An arginine on a loop of NicR, an HTH-type transcriptional repressor from Streptomyces, marks the site addressed here. More arginines lie nearby, along with a patch of leucines and valines on helices and strands. The binder is a helical miniprotein of 86 residues. Every structure and every change in binding described here is predicted, not measured.

Target sequence: MVDEDDVVAVVMAASRLVMGMSARALAEVDETLSLPQLRTMVALEGCGPVKLAELAEVLGVNASTALRAVARLEAGGLVDRRANPDSRREVILTLTPSGAALVERVLRHRRREVAKLVEGVPPEARSGLVAGLRALLEVAGDRSIHVPEVAEEFRRVAP

Starting binder: SEDEETDGMSPEELMQYILERLAAGDIEGLAELIDKLADKYEEQGVPVTDIYFARLYLEAAKEGDDAEEDLKSLMEILQAVHEANQ

The predicted pose of the binder on its target:
Amino acid sequence: MVDEDDVVAVVMAASRLVMGMSARALAEVDETLSLPQLRTMVALEGCGPVKLAELAEVLGVNASTALRAVARLEAGGLVDRRANPDSRREVILTLTPSGAALVERVLRHRRREVAKLVEGVPPEARSGLVAGLRALLEVAGDRSIHVPEVAEEFRRVAP
Amino acid sequence: SEDEETDGMSPEELMQYILERLAAGDIEGLAELIDKLADKYEEQGVPVTDIYFARLYLEAAKEGDDAEEDLKSLMEILQAVHEANQ
Repeated sequence: MVDEDDVVAVVMAASRLVMGMSARALAEVDETLSLPQLRTMVALEGCGPVKLAELAEVLGVNASTALRAVARLEAGGLVDRRANPDSRREVILTLTPSGAALVERVLRHRRREVAKLVEGVPPEARSGLVAGLRALLEVAGDRSIHVPEVAEEFRRVAP
Repeated sequence: SEDEETDGMSPEELMQYILERLAAGDIEGLAELIDKLADKYEEQGVPVTDIYFARLYLEAAKEGDDAEEDLKSLMEILQAVHEANQ
């Protein structure tokens, strides 16, 4: 029986591994962007067009932090702001085509690195790995994360 | 009164008034003036998305740890709107 403290230790180690892979994938695609900026773009890709308050909630940051992240991405041509057609006083934030393409490239690089690791995982261990990770993700209940991480058929963004 | 004076201003005059208030660090009542500015530009058919985006910085400045930086961003956006509509 695996001890709870052992599970925590292993999850902590795995998180450092994933963060490192994400940093490398981002650096290979665009060395001028930071991991917080990537996180913001991934949130926008997952949520679709969204108001600032909602973006800040998804990211777990205050409005000022979210605004600064958006401003940097907008200056880089990766995020646009636009009016909500149903409410002129609402500002909607969305990825530009360039921003969406960058996110896709980063996630593709990360997928390749993860696939190489999984190839080395013994086949008999793989079902346990999936079951454990799904359990953890279910407990977390993070609306911005879908399993898999790529946006699926139940996106909130209307075309 | 301020309400009467600003009601009679053109959008360009009101923008300059708002920018002067920001430069002096005087933000009391500024949210209402920015809303009035948006209404005046909208009457002329000018898109107001950037003005409402700038207004988000005012709200962030009241709640955040770095009000000075947020107010600087507000001013920069409004200055860009002003220049674009001269």

The loop arginine is the target's R89, which initially meets binder D39 and Y52. The binder's fourth helix lays F53, L56 and Y57 across the hydrophobic patch around target L67. Binder E42, D50 and D70 form salt bridges with target R88, R81 and R68, respectively.

## Variant 1: D50N

D50N probably makes a worse binder. The aspartate on helix 4 pairs with target R81, and with asparagine there, no reliable complex is predicted. The two side chains are similar in size, so the lost negative charge is the likely cause. The starting design stays.

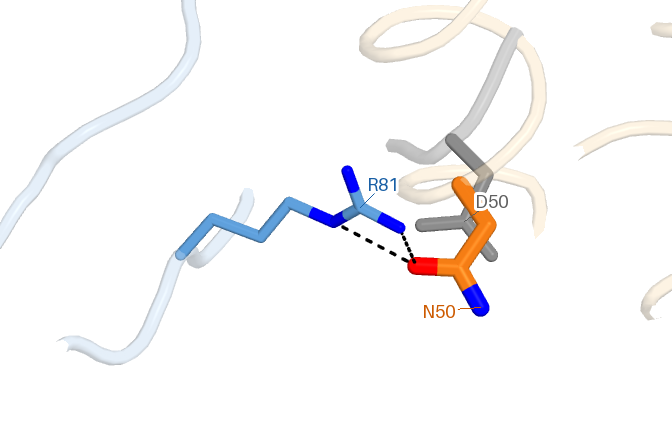
D50N beside target R81, with the old side chain in gray, the new one in orange and the target in blue. Each close-up shows one of several predicted models, with close polar atoms joined by dashes; the text follows the consensus of the predictions, so the two can differ.

## Variant 2: Y52W, F53L, D66S

Looking at Y52W, F53L and D66S, the predicted verdict on binding is strongly unfavorable. Binder Y52 hydrogen-bonds to target R89, F53 rests against target L67, V70, R81 and V91, and the loop residue D66 grazes target R68. The variant cannot be placed with confidence. Reshaping both aromatic contacts may spoil the fit, but no single change can be blamed.

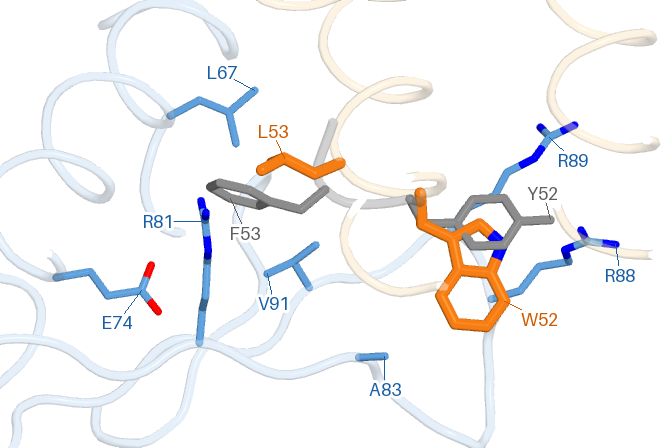
F53L and Y52W near target L67, R81, R89 and V91.

## Variant 3: F53W

Per the model, F53W probably enhances recognition of the target greatly. Tryptophan keeps the phenylalanine's contacts with target L67, V70, R81 and V91, and also reaches L93. Its larger ring system seems to fill the space between the target's helix and strands more completely. This becomes the best design so far.

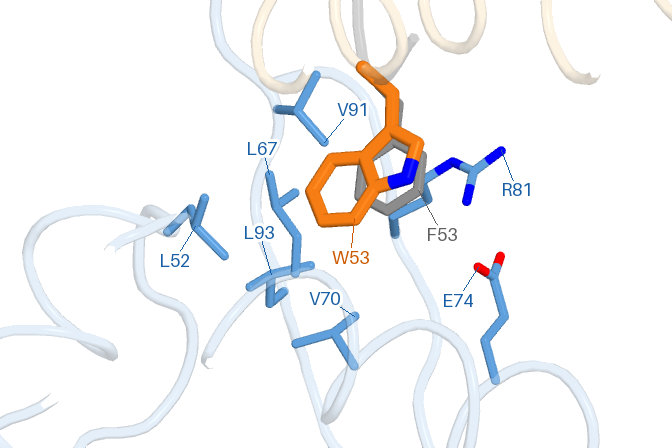
F53W among target L67, V70, R81, V91 and L93.

## Variant 4: T49P, W53S, Y57V

Set against the best design so far, the T49P, W53S and Y57V variant is far inferior in predicted binding. Binder T49 lies against target R82 and V91, W53 covers the hydrophobic patch, and Y57 touches target L67. No convincing complex remains. Shrinking both aromatics probably removes much of the buried surface, and proline may also disturb helix 4.

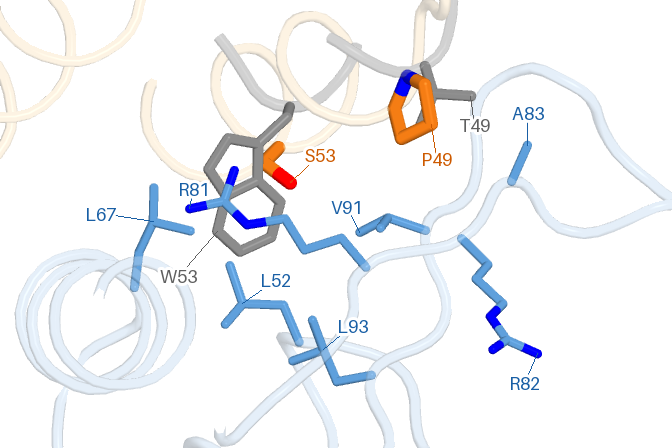
W53S and T49P facing target L67, R81, R82, V91 and L93.

## Variant 5: A38Y

Following A38Y, the binder is expected to hold the target much less tightly. The alanine on helix 3 has no lasting target contact, and the variant has no dependable bound arrangement, so contacts do not explain the loss. A bulky ring may lack room among its present neighbors.

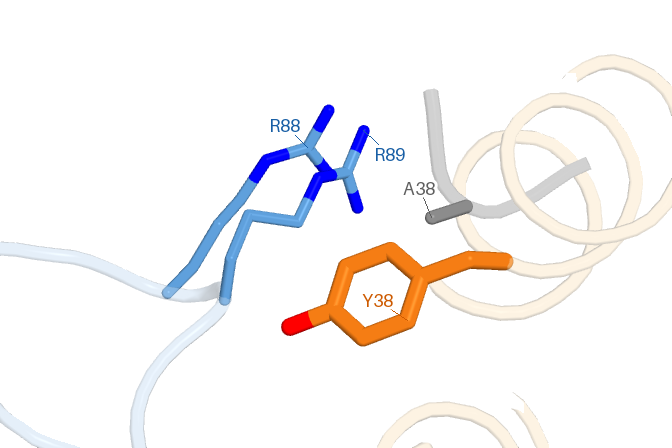
A38Y near target R88 and R89.

## Variant 6: D65N

D65N is likely a setback for predicted binding. This binder loop position goes from no steady contact to brushing target N62. Elsewhere, binder T49 trades target V91 for A83, binder A60 leaves target A63, and binder D70 loses its hydrogen bond to target S64. In this design, the new contact apparently fails to offset those shifts.

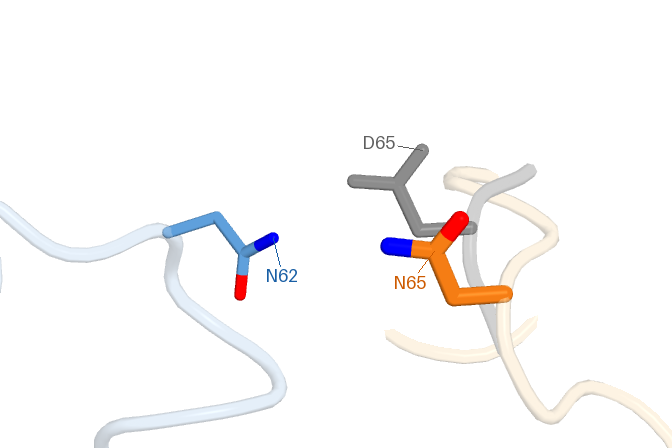
D65N beside target N62.

## Variant 7: Y52A

Y52A probably gives a much worse binder in the model. Alanine still touches target R89 but cannot make the tyrosine's hydrogen bond, and binder A60 parts from target A63. The loss plausibly comes from removing a ring and hydroxyl from the arginine loop with nothing to replace them.

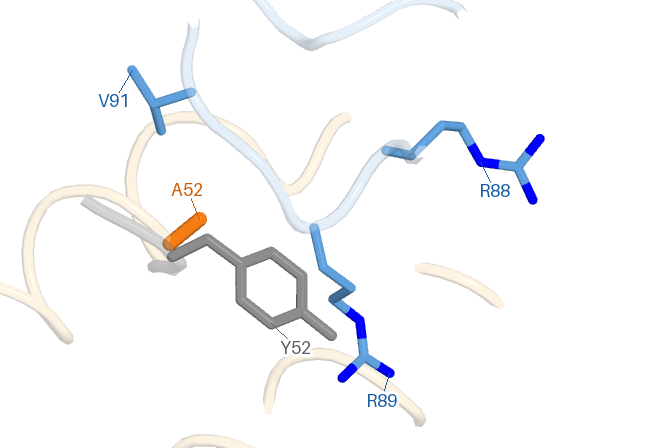
Y52A near target R88, R89 and V91.

## Variant 8: E42A, V46K, L56E

For E42A, V46K and L56E, the computed verdict is strongly unfavorable. Binder E42 bridges to target R88, L56 sits against target L52 and L67, and V46 has no regular partner. The variant finds no trustworthy placement. Removing a salt bridge and putting a charge beside leucines could both contribute.

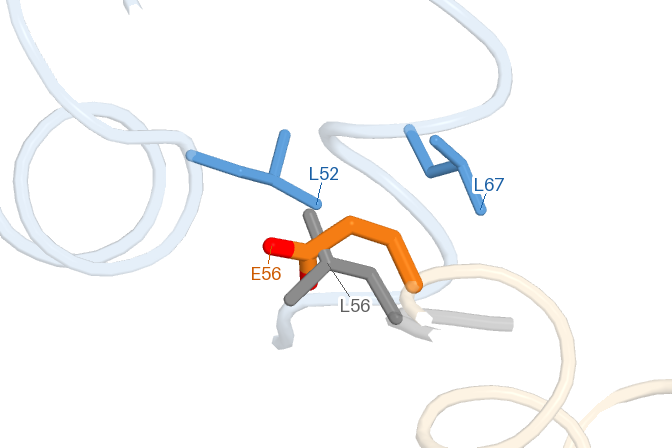
L56E facing target L52 and L67.

## Variant 9: T49S, W53A, D66V

Per the model, T49S, W53A and D66V probably impair recognition severely. The changes trim the threonine that meets target R82 and V91, delete the tryptophan ring, and remove an aspartate that pairs with target R68 in the best design so far. No clear binding mode emerges, and the three effects cannot be separated here.

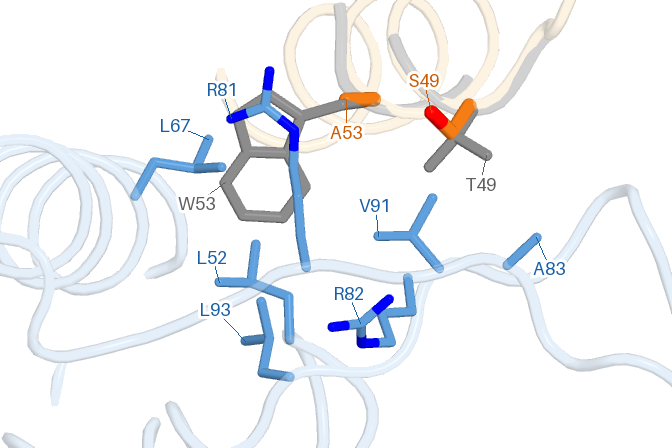
W53A and T49S, laid onto the earlier design's pose, near target L67, R82, V91 and L93.

## Variant 10: W53A

Compared with the best design so far, W53A alone is far inferior in computed binding. A methyl group cannot span target L67, V70, R81, V91 and L93 as tryptophan does, and the complex becomes uncertain. This change would suffice to explain the previous result, and it suggests that the ring anchors the interface.

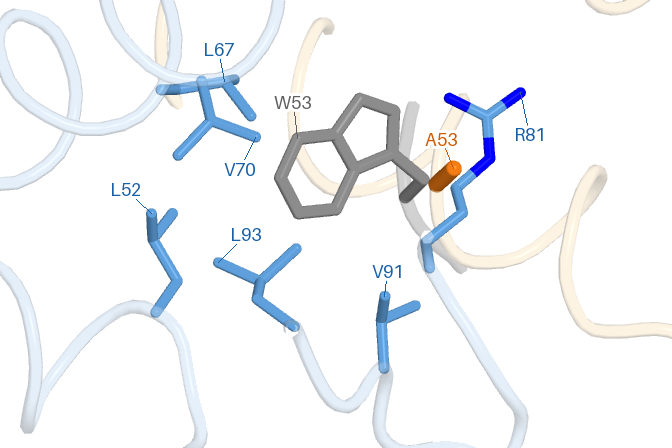
W53A among target L67, V70, R81, V91 and L93.

## Variant 11: V46Y, Y52W, E63I

After V46Y, Y52W and E63I, binding is predicted to be much weaker. Of these binder residues, only Y52 consistently engages the target, at R89, while the others sit in loops. The variant yields no reliable complex. Losing the tyrosine's hydrogen bond may matter, although neither variant containing Y52W isolates it.

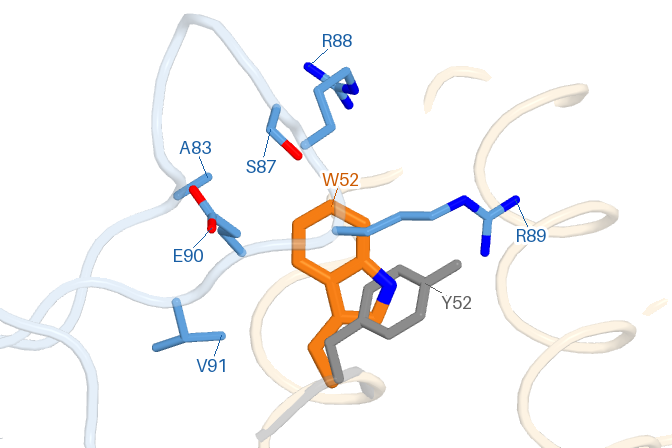
Y52W, laid onto the earlier design's pose, beside target R88, R89, E90 and V91.

## Variant 12: E42D, D50S, Y57H

The combination of E42D, D50S and Y57H is likely a major setback. It shortens the acid that reaches target R88, removes the charge facing target R81, and puts a smaller, more polar ring by target L67. Any of these could explain why the model no longer settles on a placement. The best design so far still carries only F53W.

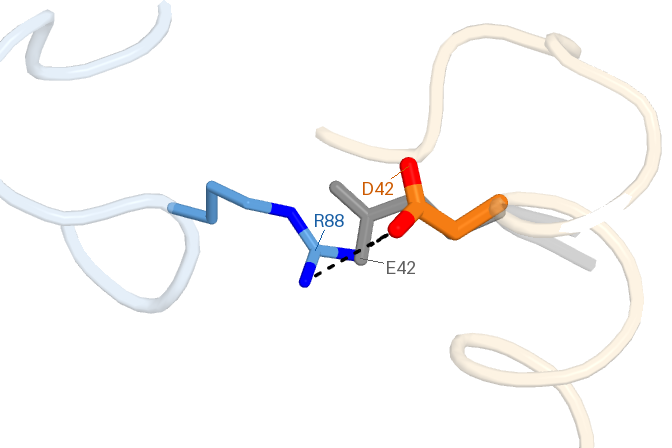
E42D beside target R88.

## Variant 13: T49I, L56N, D65N

T49I, L56N and D65N together probably make a better binder in the model. Isoleucine keeps the contacts with target R82 and V91 and adds R81. Binder N56 stays against target L52 but gives up L67, N65 settles against target N62, and binder D35 gains a salt bridge to target R89.

Extra hydrophobic surface along the target's strands may help, but no change earns the credit alone. D65N was unfavorable by itself, so its cost is either outweighed or altered here. All three changes are carried forward.

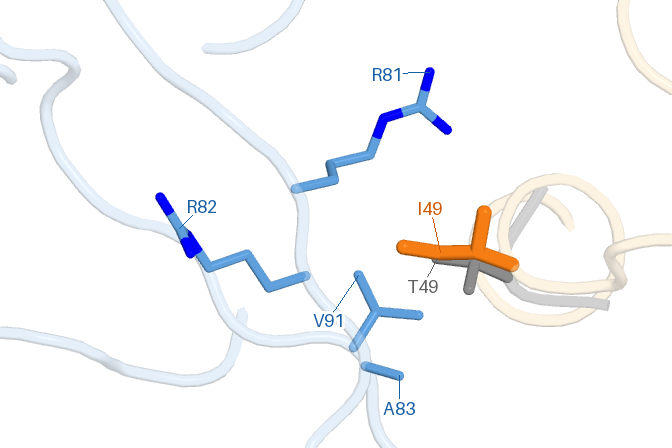
T49I facing target R81, R82, A83 and V91.

## Variant 14: Y52H, N56R, Y57H

Looking at Y52H, N56R and Y57H, the modelled verdict is strongly unfavorable. The original binder residues lie against target R89, L52 and L67, respectively, and the variant cannot be positioned reliably. Histidines offer less surface than tyrosines, and a long cation may be unwelcome at this arginine-rich site.

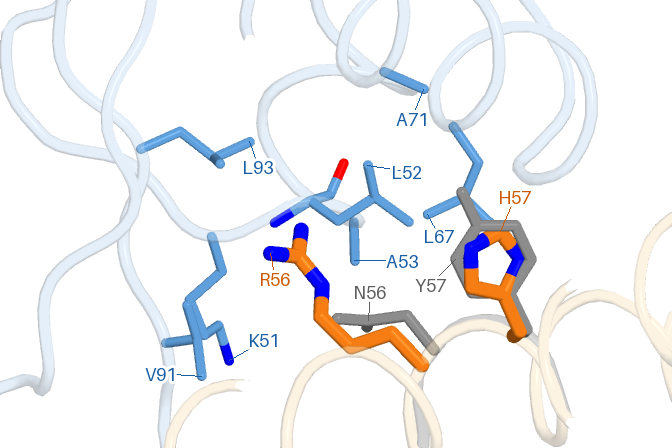
N56R and Y57H, laid onto the earlier design's pose, near target K51, L52, L67 and V91.

## Variant 15: I49L, Y52E, N65R

According to the model, I49L, Y52E and N65R probably impair recognition greatly. Leucine retains the isoleucine's contacts and adds target A83, while binder R65 only skims target N62. Binder E52 and E42 gain salt bridges to target R89, and binder D35 loses its own. Exposed ion pairs compete with water, so they may be poor compensation for an aromatic ring against the arginine.

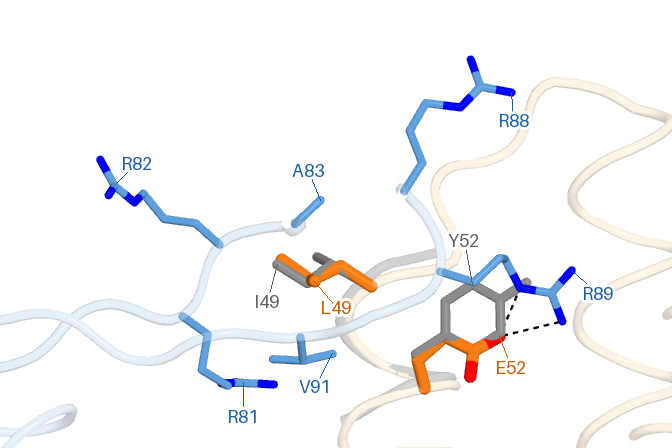
I49L and Y52E near target R81, R82, A83, R89 and V91.

## Variant 16: A38Y, Y52A, D70M

Set against the best design so far, the A38Y, Y52A and D70M variant is superior in predicted binding. Where alanine had no steady contact, binder Y38 lies against target R88 and R89 and hydrogen-bonds to R88, including its backbone. Binder A52 still touches target R89, while M70 gives up the aspartate's hydrogen bond to target S64.

Binder N56 now hydrogen-bonds to the backbone of target R89 and V91, leaving target L52 to binder Y57. Binder A60 and N65 lose target A63 and N62, respectively.

A38Y and Y52A each fared very badly alone in an earlier design. Removing one tyrosine may make room for the other to engage the same target loop, although D70M and the intervening changes could also contribute. All three changes are kept.

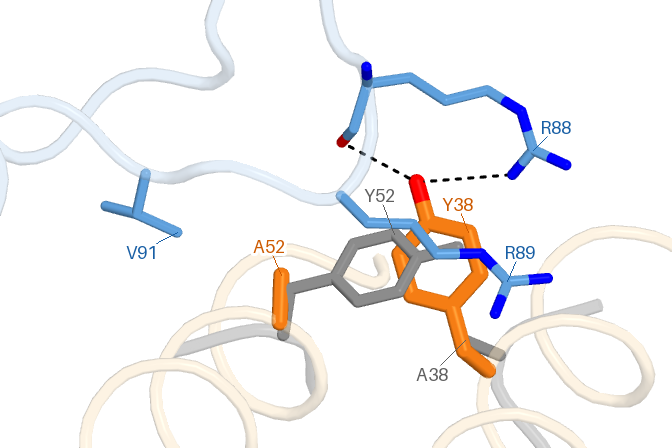
Y52A and A38Y around target R88, R89 and V91.

## Variant 17: E69P

Following E69P, the binder is expected to bind much less tightly. The glutamate on helix 5 rests on target S64 and pairs with target R68, whereas proline merely grazes S64. Binder Y57 also loses a hydrogen bond to target S64, and binder I77 leaves target L67. New contacts from binder E59 to target K51 and binder A60 to target L52 apparently do not compensate. Both the lost charge and proline's constrained backbone may be responsible, and the change is dropped.

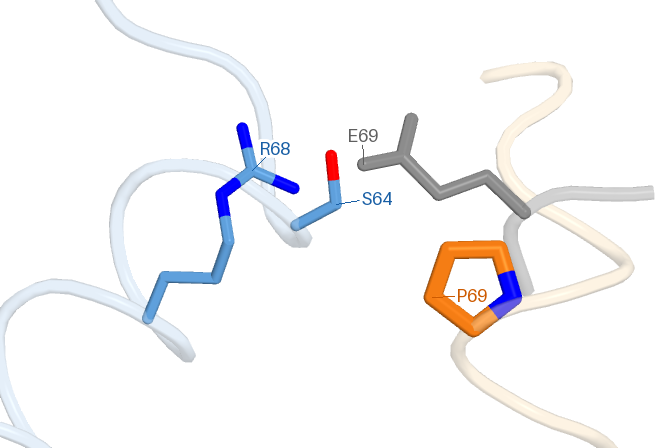
E69P beside target S64 and R68.

## What this target wants

The best design overall is variant 16, carrying A38Y, T49I, Y52A, F53W, L56N, D65N and D70M. It is predicted to bind far better than the start, with a confidently modelled interface.

Final binder: SEDEETDGMSPEELMQYILERLAAGDIEGLAELIDKLYDKYEEQGVPVIDIAWARNYLEAAKEGNDAEEMLKSLMEILQAVHEANQ

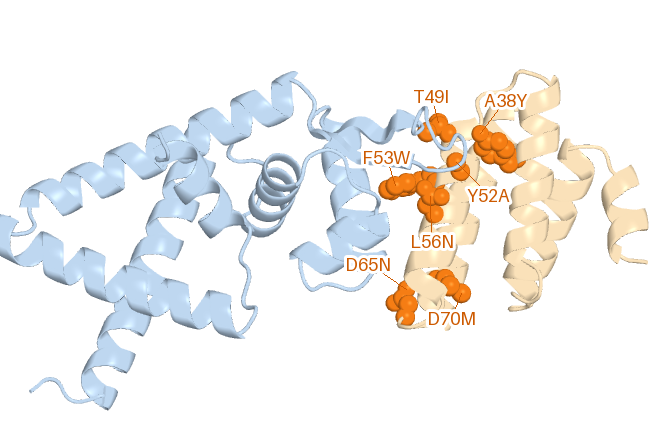
The final complex, with the target in pale blue, the binder in pale orange and side chains that differ from the start as orange spheres.

Most clearly, the predictions favor a large aromatic at binder position 53, where tryptophan ends up against target L52, L67, V70, R81, V91 and L93. Binder Y57 and I77 extend the cover over target L67. Isoleucine at binder position 49 and a neutral hydrogen-bonding side chain at 56 also suit the site, though that evidence comes from combined changes.

At the target's R88 and R89 loop, the predictions favor one binder tyrosine, either at 52 or, as in the best design, at 38 with alanine at 52. They also favor acids around the rim: binder D35, D39 and E42 face that loop, D50 faces target R81, and E69 faces target R68.

They disfavor a small residue at binder position 53, a neutralized D50, proline at 69, and tyrosines at both 38 and 52 or at neither. Charged residues at 56 also fare poorly, though they appear only alongside other changes.